Biochemist: The target is the bacterial phenylpyruvate tautomerase PptA: MPFITLQYTAAVDAAKAARLASEIADLACTVLRKDPRRTSVLLRPVDASHWFIAGQCLADTGRNAFRLEVTVTDESNTRADKQRFQREAFALLSGLFENLHPHSNVHVIDCRASAYGYGGISQEEHGYRATAPSAPDRT

The starting binder is a nanobody, numbered sequentially along its chain: QVQLVESGGGLVQAGDSLRLSCAASGRTDDFLRMGWFRQAPGKERERVASIRLSVGSTDYADSVKGRFTISRDNAKRTLYLQMNTLKPEDTAVYYCAAKAFLGEYYWGQGTQVTVSS

Structure prediction before any mutation:
């Protein structure tokens, strides 16, 4: 399950928020080969006066920025997958946000399957449950 | 209601070119990607080419790379596949497809491409 967080300074209305979430989730699922029904996207607007790059806040430059984080299970994606995601995610968000600072960034975060999860169950255990057929030992 | 209608198929000789078109109508604002798939007799349907509508990035199957080009005319809501240097192995029914975020692909009815040697 990828968990995705996008932080951004650009103004985003509800329609654009839905579009951003859909585009990011689809890209992650296509490039990183993840299940869209298990993909979570959290959109977090941030104040440009609270984001500093090289000592200058973004509000003073008039530039926007973003930080995209995608958490994936370690060893489930190759270096090539991650390199492709770097290029395509930056290109996607550059097309959807205006006047981006070049230090806008993309992180693919490898996490051990035993160290994260959802619903109180580790990703490792979700994996066991998903590969266990409803093969009844009593039916 | 979404409709995808392919055209431009036909019978051609090896080495020839064809251009397929796909007219999209209905509620298309939700589409994230469009593409072309093909199915030869006795084979599984395979992806040929795709385009991400937001940024125009493209992806191709290895078997067609360098010979086929996918493109889109945003104003006309039309997807194209330019097929150059056609081979008998390219013989198949070609399908236009579109993908919104959740749910299955939308499919056209297909157009036959036959390449004789």
């Amino acid at each position: 399950m990828p968990f995705i967080t996008l932080q951004y300074t650009a103004a985003v209305d509800a329609a654009k928020a839905a579009r951003l979430a859909s585009e990011i989730a689809d890209l992650a699922c296509t490039v990183l080969r993840k299940d869209p029904r298990r993909t979570s996207v959290l959109l977090r607007p941030v104040d440009a006066s609270h984001w500093f790059i090289a000592g200058q806040c973004l509000a003073d430059t008039g530039r926007n920025a973003f930080r995209l984080e995608v958490t994936v299970t370690d060893e489930s994606n190759t270096r090539a997958d991650k390199q492709r995601f770097q290029r395509e995610a930056f290109a996607l968000l550059s097309g959807l946000f205006e006047n981006l600072h070049p230090h806008s960034n993309v992180h693919v975060i490898d996490c051990r399957a035993s160290a994260y999860g959802y619903g109180g169950i580790s990703q490792e255990e979700h994996g066991y449950r998903a590969t266990a057929p409803s093969a009844p030992d009593r039916t | 209601q979404v409709q995808l209608v392919e055209s431009g198929g036909g019978l051609v000789q090896a080495g020839d070119s064809l251009r397929l078109s796909c007219a999209a109508s209905g509620r298309t604002d939700d589409f994230l990607r469009m593409g072309w798939f093909r199915q030869a007799p006795g084979k599984e349907r395979e992806r040929v080419a795709s385009i991400r509508l937001s940024v125009g990035s493209t992806d191709y199957a290895d078997s067609v790379k360098g010979r086929f080009t996918i493109s889109r005319d945003n104003a006309k809501r039309t997807l194209y596949l330019q097929m150059n240097t056609l081979k008998p192995e390219d013989t198949a029914v070609y399908y236009c497809a579109a993908k919104a975020f959740l749910g299955e692909y939308y499919w056209g009815q297909g157009t036959q491409v036959t390449v004789s040697s």

Where do they meet?

Structural biologist: On a helical face of the target, where charged Arg19, Glu23, Asp26 and Arg84 lie near nonpolar Leu27 and Leu92. All three of the binder's CDR loops take part. Every structure and binding outcome here is a computational prediction, with no assay behind it.

Biochemist: Does S57T make the binder less effective at binding the target?

Structural biologist: No, it is predicted to be about equally effective. The binder's Ser57, in CDR2, only grazes target Glu88, and threonine makes no lasting contact. Small packing gains elsewhere bring no clear benefit, so the starting design remains the running best.

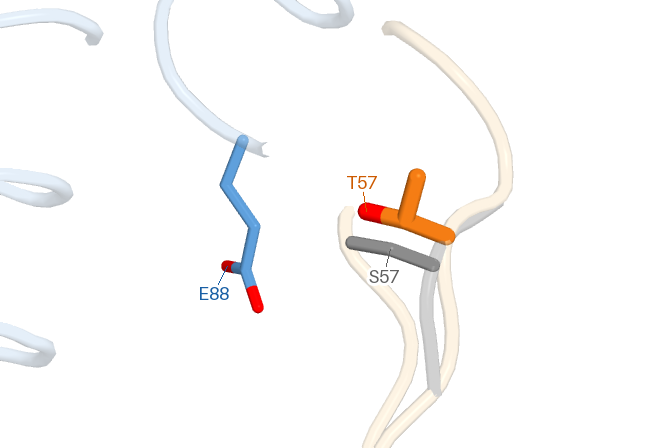
S57T beside target Glu88, with the old side chain gray, the new one orange and target residues blue. Throughout, dashed lines are the polar contacts of just the one model drawn; some don't hold up in repeat predictions, and the text doesn't count them.

Biochemist: If the binder carried S54K, would binding get stronger?

Structural biologist: No, it is expected to weaken. Ser54 in the binder's CDR2 hydrogen-bonds to target Glu23. Lysine could in principle pair with that acid, but the mutant has no reliable placement, perhaps because the side chain is too long.

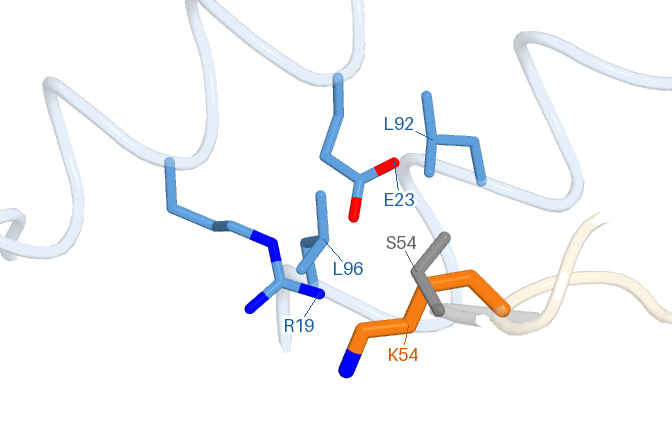
S54K with target Arg19, Glu23, Leu92 and Leu96.

Biochemist: I'm curious whether R52L leaves the target bound more firmly than the running best does.

Structural biologist: No, far less firmly in the prediction. The binder's Arg52, also in CDR2, forms salt bridges with target Glu23 and Asp26 and rests against Leu27. Leucine gives up both charge and reach, and with the mutant's docking uncertain, I can't say which matters.

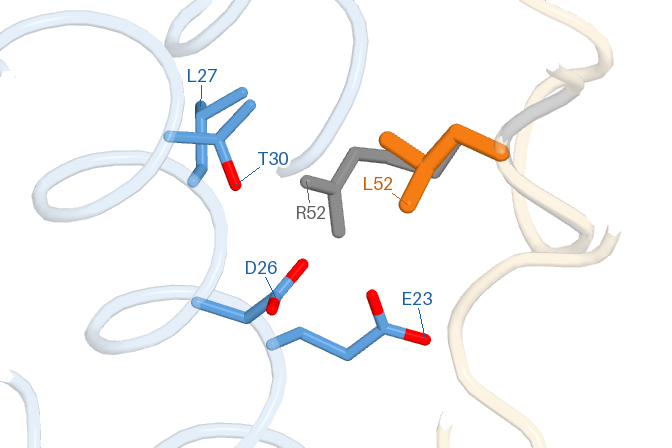
R52L laid onto the earlier design's pose, with target Glu23, Asp26, Leu27 and Thr30.

Biochemist: Predict the consequence of R33K for target engagement.

Structural biologist: Probably much weaker engagement. Arg33 in the binder's CDR1 makes a salt bridge with target Asp26. Lysine keeps the charge, yet no dependable complex emerges, which suggests that arginine's flat, hydrogen-bonding guanidinium group matters too.

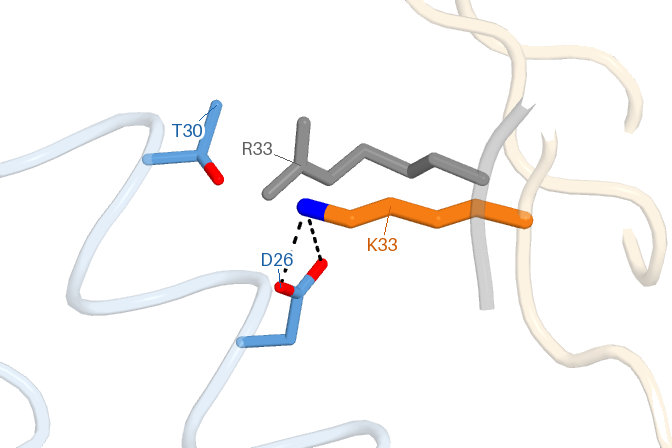
R33K with target Asp26 and Thr30.

Biochemist: Does V55Q weaken the interaction?

Structural biologist: Yes, it is predicted to weaken it greatly. The binder's Val55, in CDR2, lies against target Leu92. The mutant finds no convincing position, plausibly because a polar amide is a poor partner for that greasy surface.

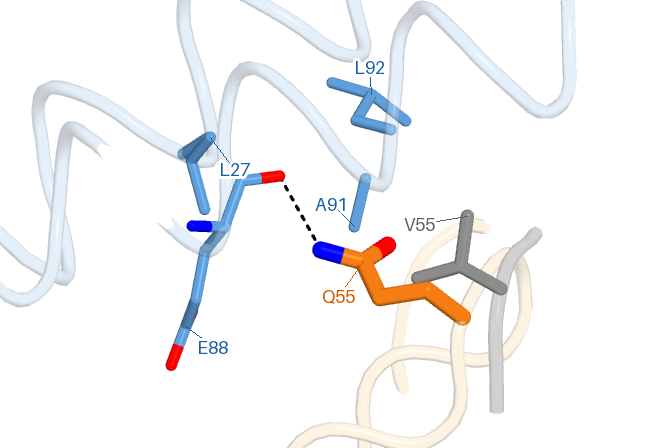
V55Q with target Leu27, Glu88, Ala91 and Leu92.

Biochemist: Does R52M sacrifice binding strength?

Structural biologist: No, predicted strength improves, and this mutant becomes the running best. Arginine's salt bridges go, but the binder's Met52 nestles against target Glu23, Leu27 and Leu92. Binder Arg33 gains packing and a hydrogen bond with target Thr30. Target Arg84 gains a hydrogen bond from binder Ser57 while losing its salt bridge with binder Asp59.

So charge is dispensable at 52. Since leucine fares badly, I infer that the spot suits a long, flexible chain, which arginine and methionine both supply.

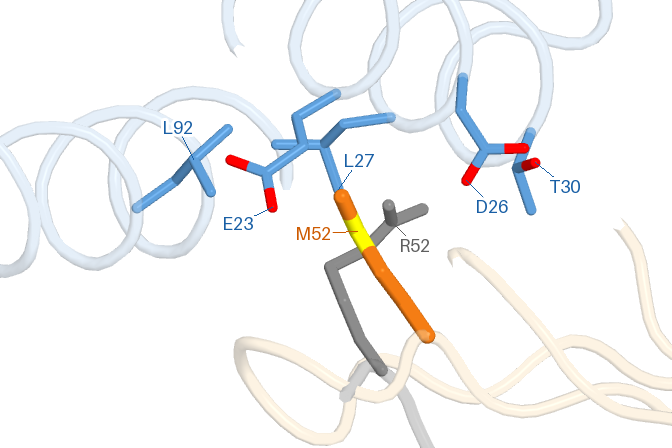
R52M with target Glu23, Asp26, Leu27, Thr30 and Leu92.

Biochemist: Does L32F make that binder less effective?

Structural biologist: Yes, far less effective by the prediction. Leu32 in the binder's CDR1 sits against target Ser22, Glu23 and Asp26. Phenylalanine leaves the binding geometry unresolved; its rigid ring may be too bulky so close to the helix.

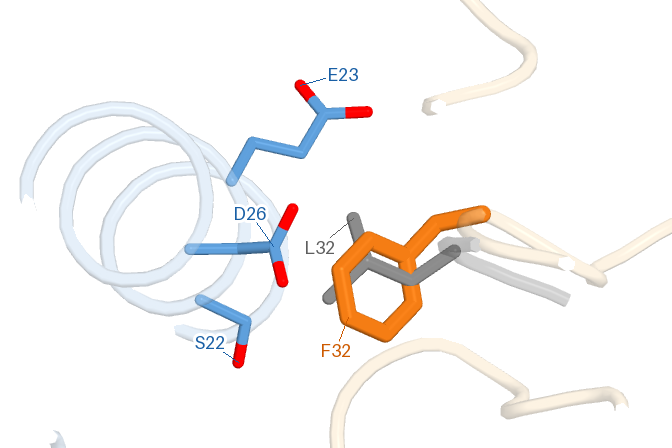
L32F laid onto the earlier design's pose, with target Ser22, Glu23 and Asp26.

Biochemist: With R33Y, would binding get stronger?

Structural biologist: No, modelled binding weakens sharply. The binder's Arg33 now touches both target Asp26 and Thr30, salt-bridging the former and hydrogen-bonding to the latter. Tyrosine cannot make the salt bridge, and the mutant has no trustworthy pose. Like lysine, it seems unable to replace the guanidinium group.

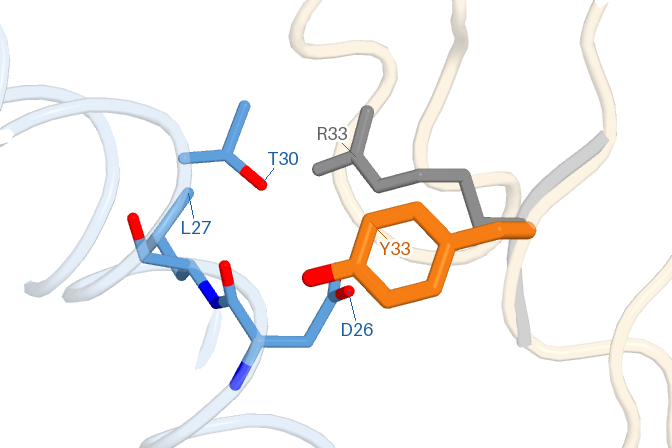
R33Y laid onto the earlier design's pose, with target Asp26, Leu27 and Thr30.

Biochemist: Does S54R leave the target bound more firmly than the running best does?

Structural biologist: No, much less firmly, as computed. The binder's Ser54 only brushes target Glu23 and Leu92 at this stage, yet arginine makes the whole placement doubtful. Taken with lysine, that suggests too little room, or repulsion from nearby target Arg19.

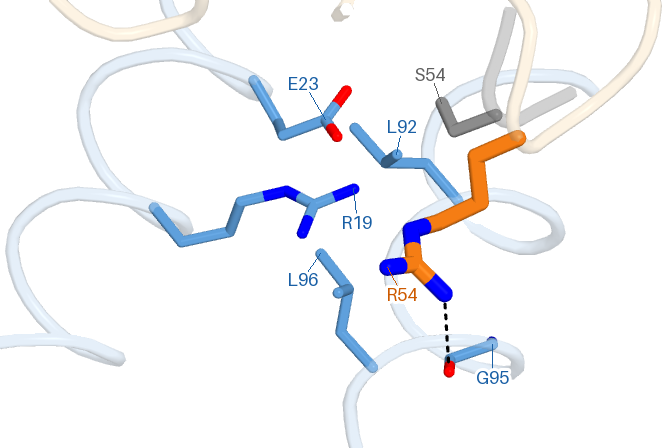
S54R with target Arg19, Glu23, Leu92, Gly95 and Leu96.

Biochemist: What does L32I do to target engagement?

Structural biologist: It probably strengthens engagement, and the mutant is the new running best. The binder's Ile32 meets the same target residues as leucine: Ser22, Glu23 and Asp26. The differences lie around it. The binder's Phe31 backbone hydrogen-bonds to target Arg19, Ser54 regains its hydrogen bond to target Glu23, and Val55 reaches target Ala91, although Phe101 leaves target Glu23. Branching nearer the backbone may seat the loops better without adding phenylalanine's bulk.

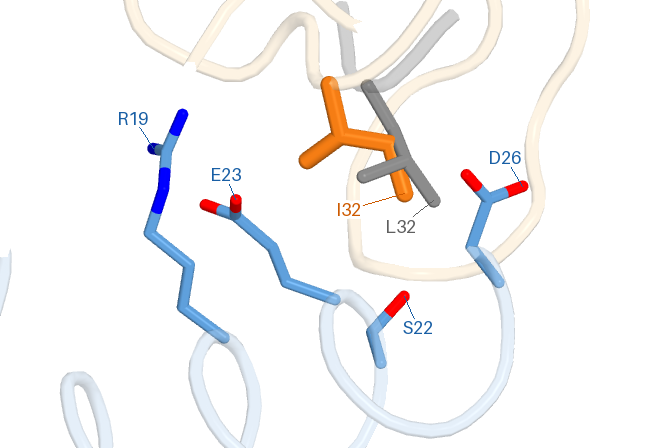
L32I with target Arg19, Ser22, Glu23 and Asp26.

Biochemist: Does S57Y weaken the interaction?

Structural biologist: Yes, severely, in the prediction. The binder's Ser57 now hydrogen-bonds to target Arg84 and Glu88. Tyrosine also has a hydroxyl, but probably holds it too far out to serve, and the mutant settles into no clear binding mode.

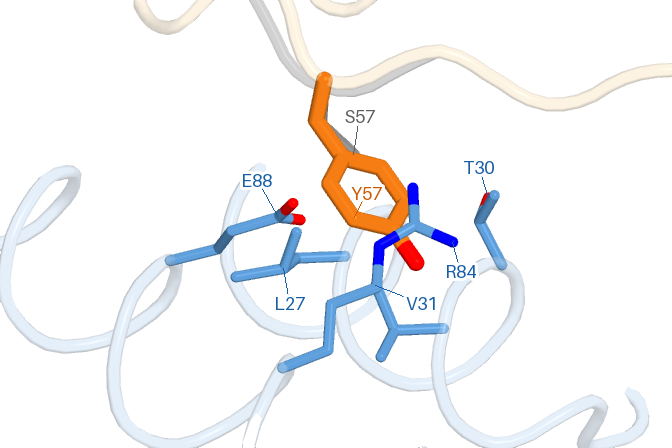
S57Y laid onto the earlier design's pose, with target Leu27, Thr30, Val31, Arg84 and Glu88.

Biochemist: Does F101R sacrifice binding strength?

Structural biologist: Yes, predicted strength falls. Phe101 in the binder's CDR3 lies against target Ala18 and Arg19, with a backbone hydrogen bond to Ser22. Arginine still touches those residues but brings positive charge close to Arg19. Repulsion may explain why the backbones of binder Asp29 and Phe31 lose their hydrogen bonds to that residue. Binder Arg33 also loses packing against target Asp26.

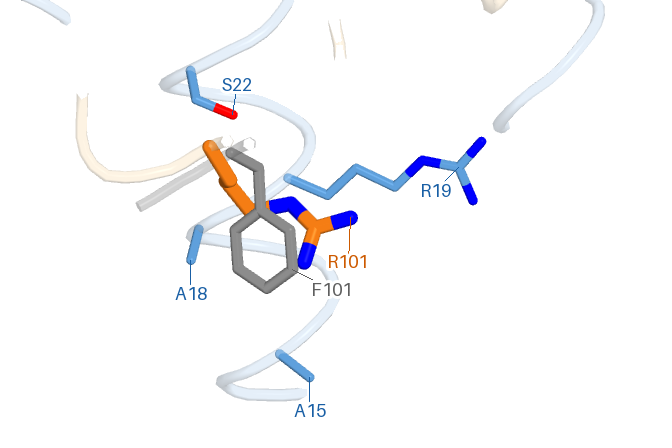
F101R with target Ala15, Ala18, Arg19 and Ser22.

Biochemist: Does D30R render the binder less effective?

Structural biologist: No, it is modelled as about equally effective, and the running best stays. Asp30 in the binder's CDR1 just skims target Arg19, and arginine holds no consistent contact. Hydrogen bonds to target Arg19 and Arg84 disappear elsewhere, while the backbone of binder Leu102 gains one to target Ser22. These shifts don't clearly explain the even outcome.

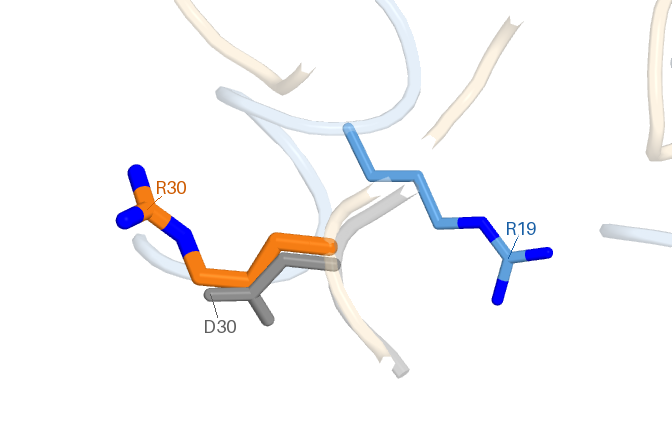
D30R beside target Arg19.

Biochemist: If the binder carried K99H, would binding get stronger?

Structural biologist: No, it is expected to weaken greatly. Lys99 in the binder's CDR3 forms a salt bridge with target Asp26, which histidine scarcely reaches. Being shorter and mostly neutral, histidine presumably cannot sustain that pairing.

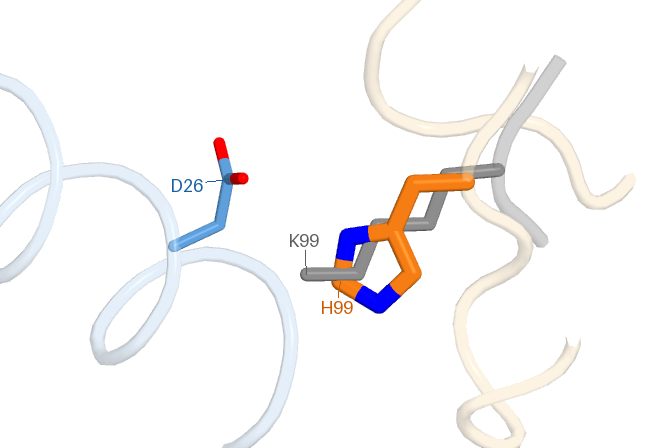
K99H beside target Asp26.

Biochemist: I wonder whether S57K leaves the target bound more firmly than the running best does.

Structural biologist: No, the prediction is far less firmly. The binder's Ser57 bridges target Arg84 and Glu88, and with lysine the docking becomes unreliable. A long, positive chain might suit the glutamate but crowd or repel the arginine.

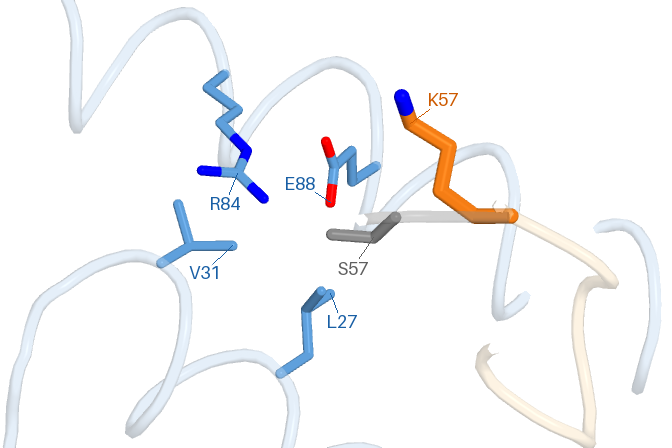
S57K with target Leu27, Val31, Arg84 and Glu88.

Biochemist: Predict how V55I affects target engagement.

Structural biologist: Probably stronger engagement, making this mutant the running best. The binder's Val55 touches target Ala91 and Leu92; isoleucine keeps those contacts and extends to Glu88. Its extra carbon seems to cover more of the helix while preserving the branched, nonpolar character that glutamine lacks.

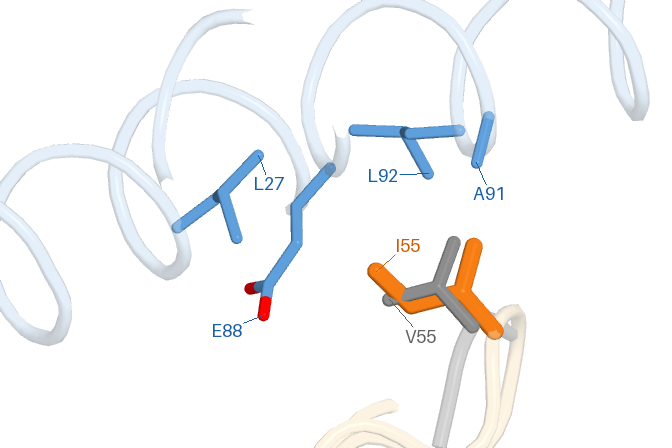
V55I with target Leu27, Glu88, Ala91 and Leu92.

Biochemist: Does S57D weaken the interaction?

Structural biologist: Yes, the modelled interaction is much weaker, with no well-defined pose. The binder's Ser57 hydrogen-bonds to target Arg84 and Glu88, whereas aspartate could attract the former but repel the latter. A small, neutral hydroxyl can both donate and accept, which may explain why threonine is tolerated in the starting design while either charge fares badly here.

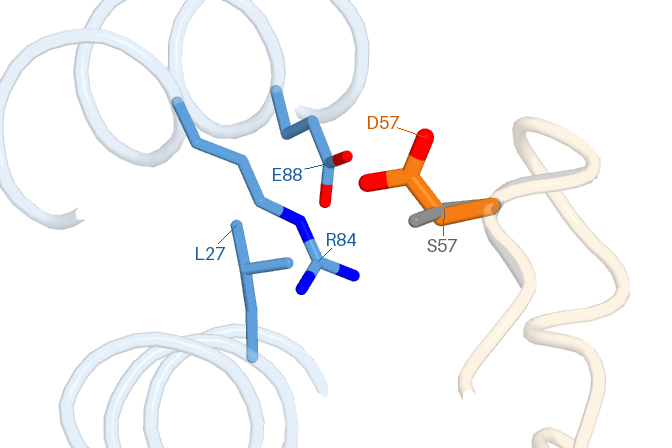
S57D laid onto the earlier design's pose, with target Leu27, Arg84 and Glu88.

Biochemist: Does I55P sacrifice binding strength?

Structural biologist: Yes, a great deal of predicted strength. The binder's Ile55 covers target Glu88, Ala91 and Leu92, and the mutant cannot be placed with confidence. Proline is nonpolar too, but it reaches less far and may distort CDR2.

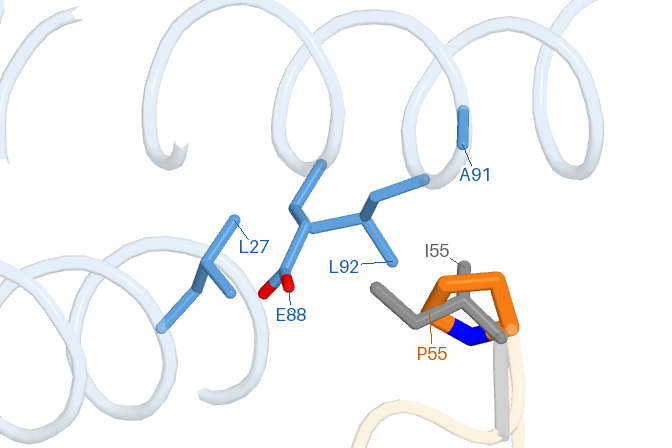
I55P laid onto the earlier design's pose, with target Leu27, Glu88, Ala91 and Leu92.

Biochemist: Which design is best overall?

Structural biologist: The one with the substitutions L32I+R52M+V55I. It is predicted to bind far better than the start, with a confidently modelled interface: QVQLVESGGGLVQAGDSLRLSCAASGRTDDFIRMGWFRQAPGKERERVASIMLSIGSTDYADSVKGRFTISRDNAKRTLYLQMNTLKPEDTAVYYCAAKAFLGEYYWGQGTQVTVSS

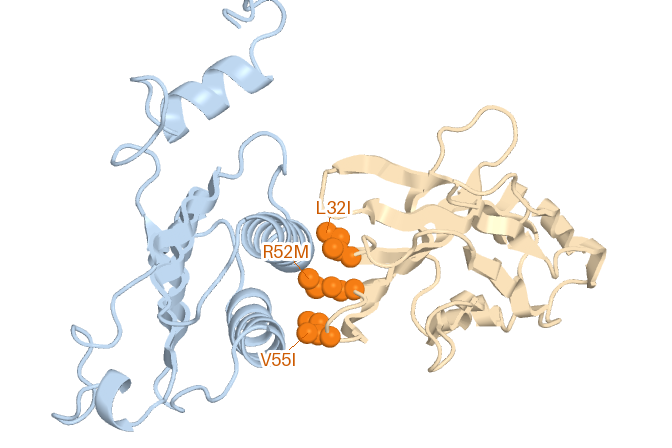
The whole final complex, target pale blue and binder pale orange, with side chains that differ from the start as orange spheres.

Biochemist: What does this target want from a binder?

Structural biologist: The predictions favor well-fitted nonpolar side chains alongside specific polar contacts. For packing, that means binder Ile32 against target Ser22, Glu23 and Asp26, flexible Met52 against target Leu27 and Leu92, and Ile55 against target Glu88, Ala91 and Leu92. Binder Phe101 covers target Ala18 and Arg19.

Target Asp26 is best served by the binder's Arg33 and Lys99. Small hydroxyl side chains suit binder position 54, facing target Glu23, and 57, between target Arg84 and Glu88. Binder Asp59 pairs with target Arg84 in the final model, and the CDR1 backbone holds target Arg19, though neither contact is tested directly.

In the binder, the predictions disfavor an aromatic ring at 32, leucine at 52, glutamine or proline at 55, long positive chains at 54 or 101, bulk or charge at 57, and replacing either partner of target Asp26, even with a residue as similar as lysine is to arginine.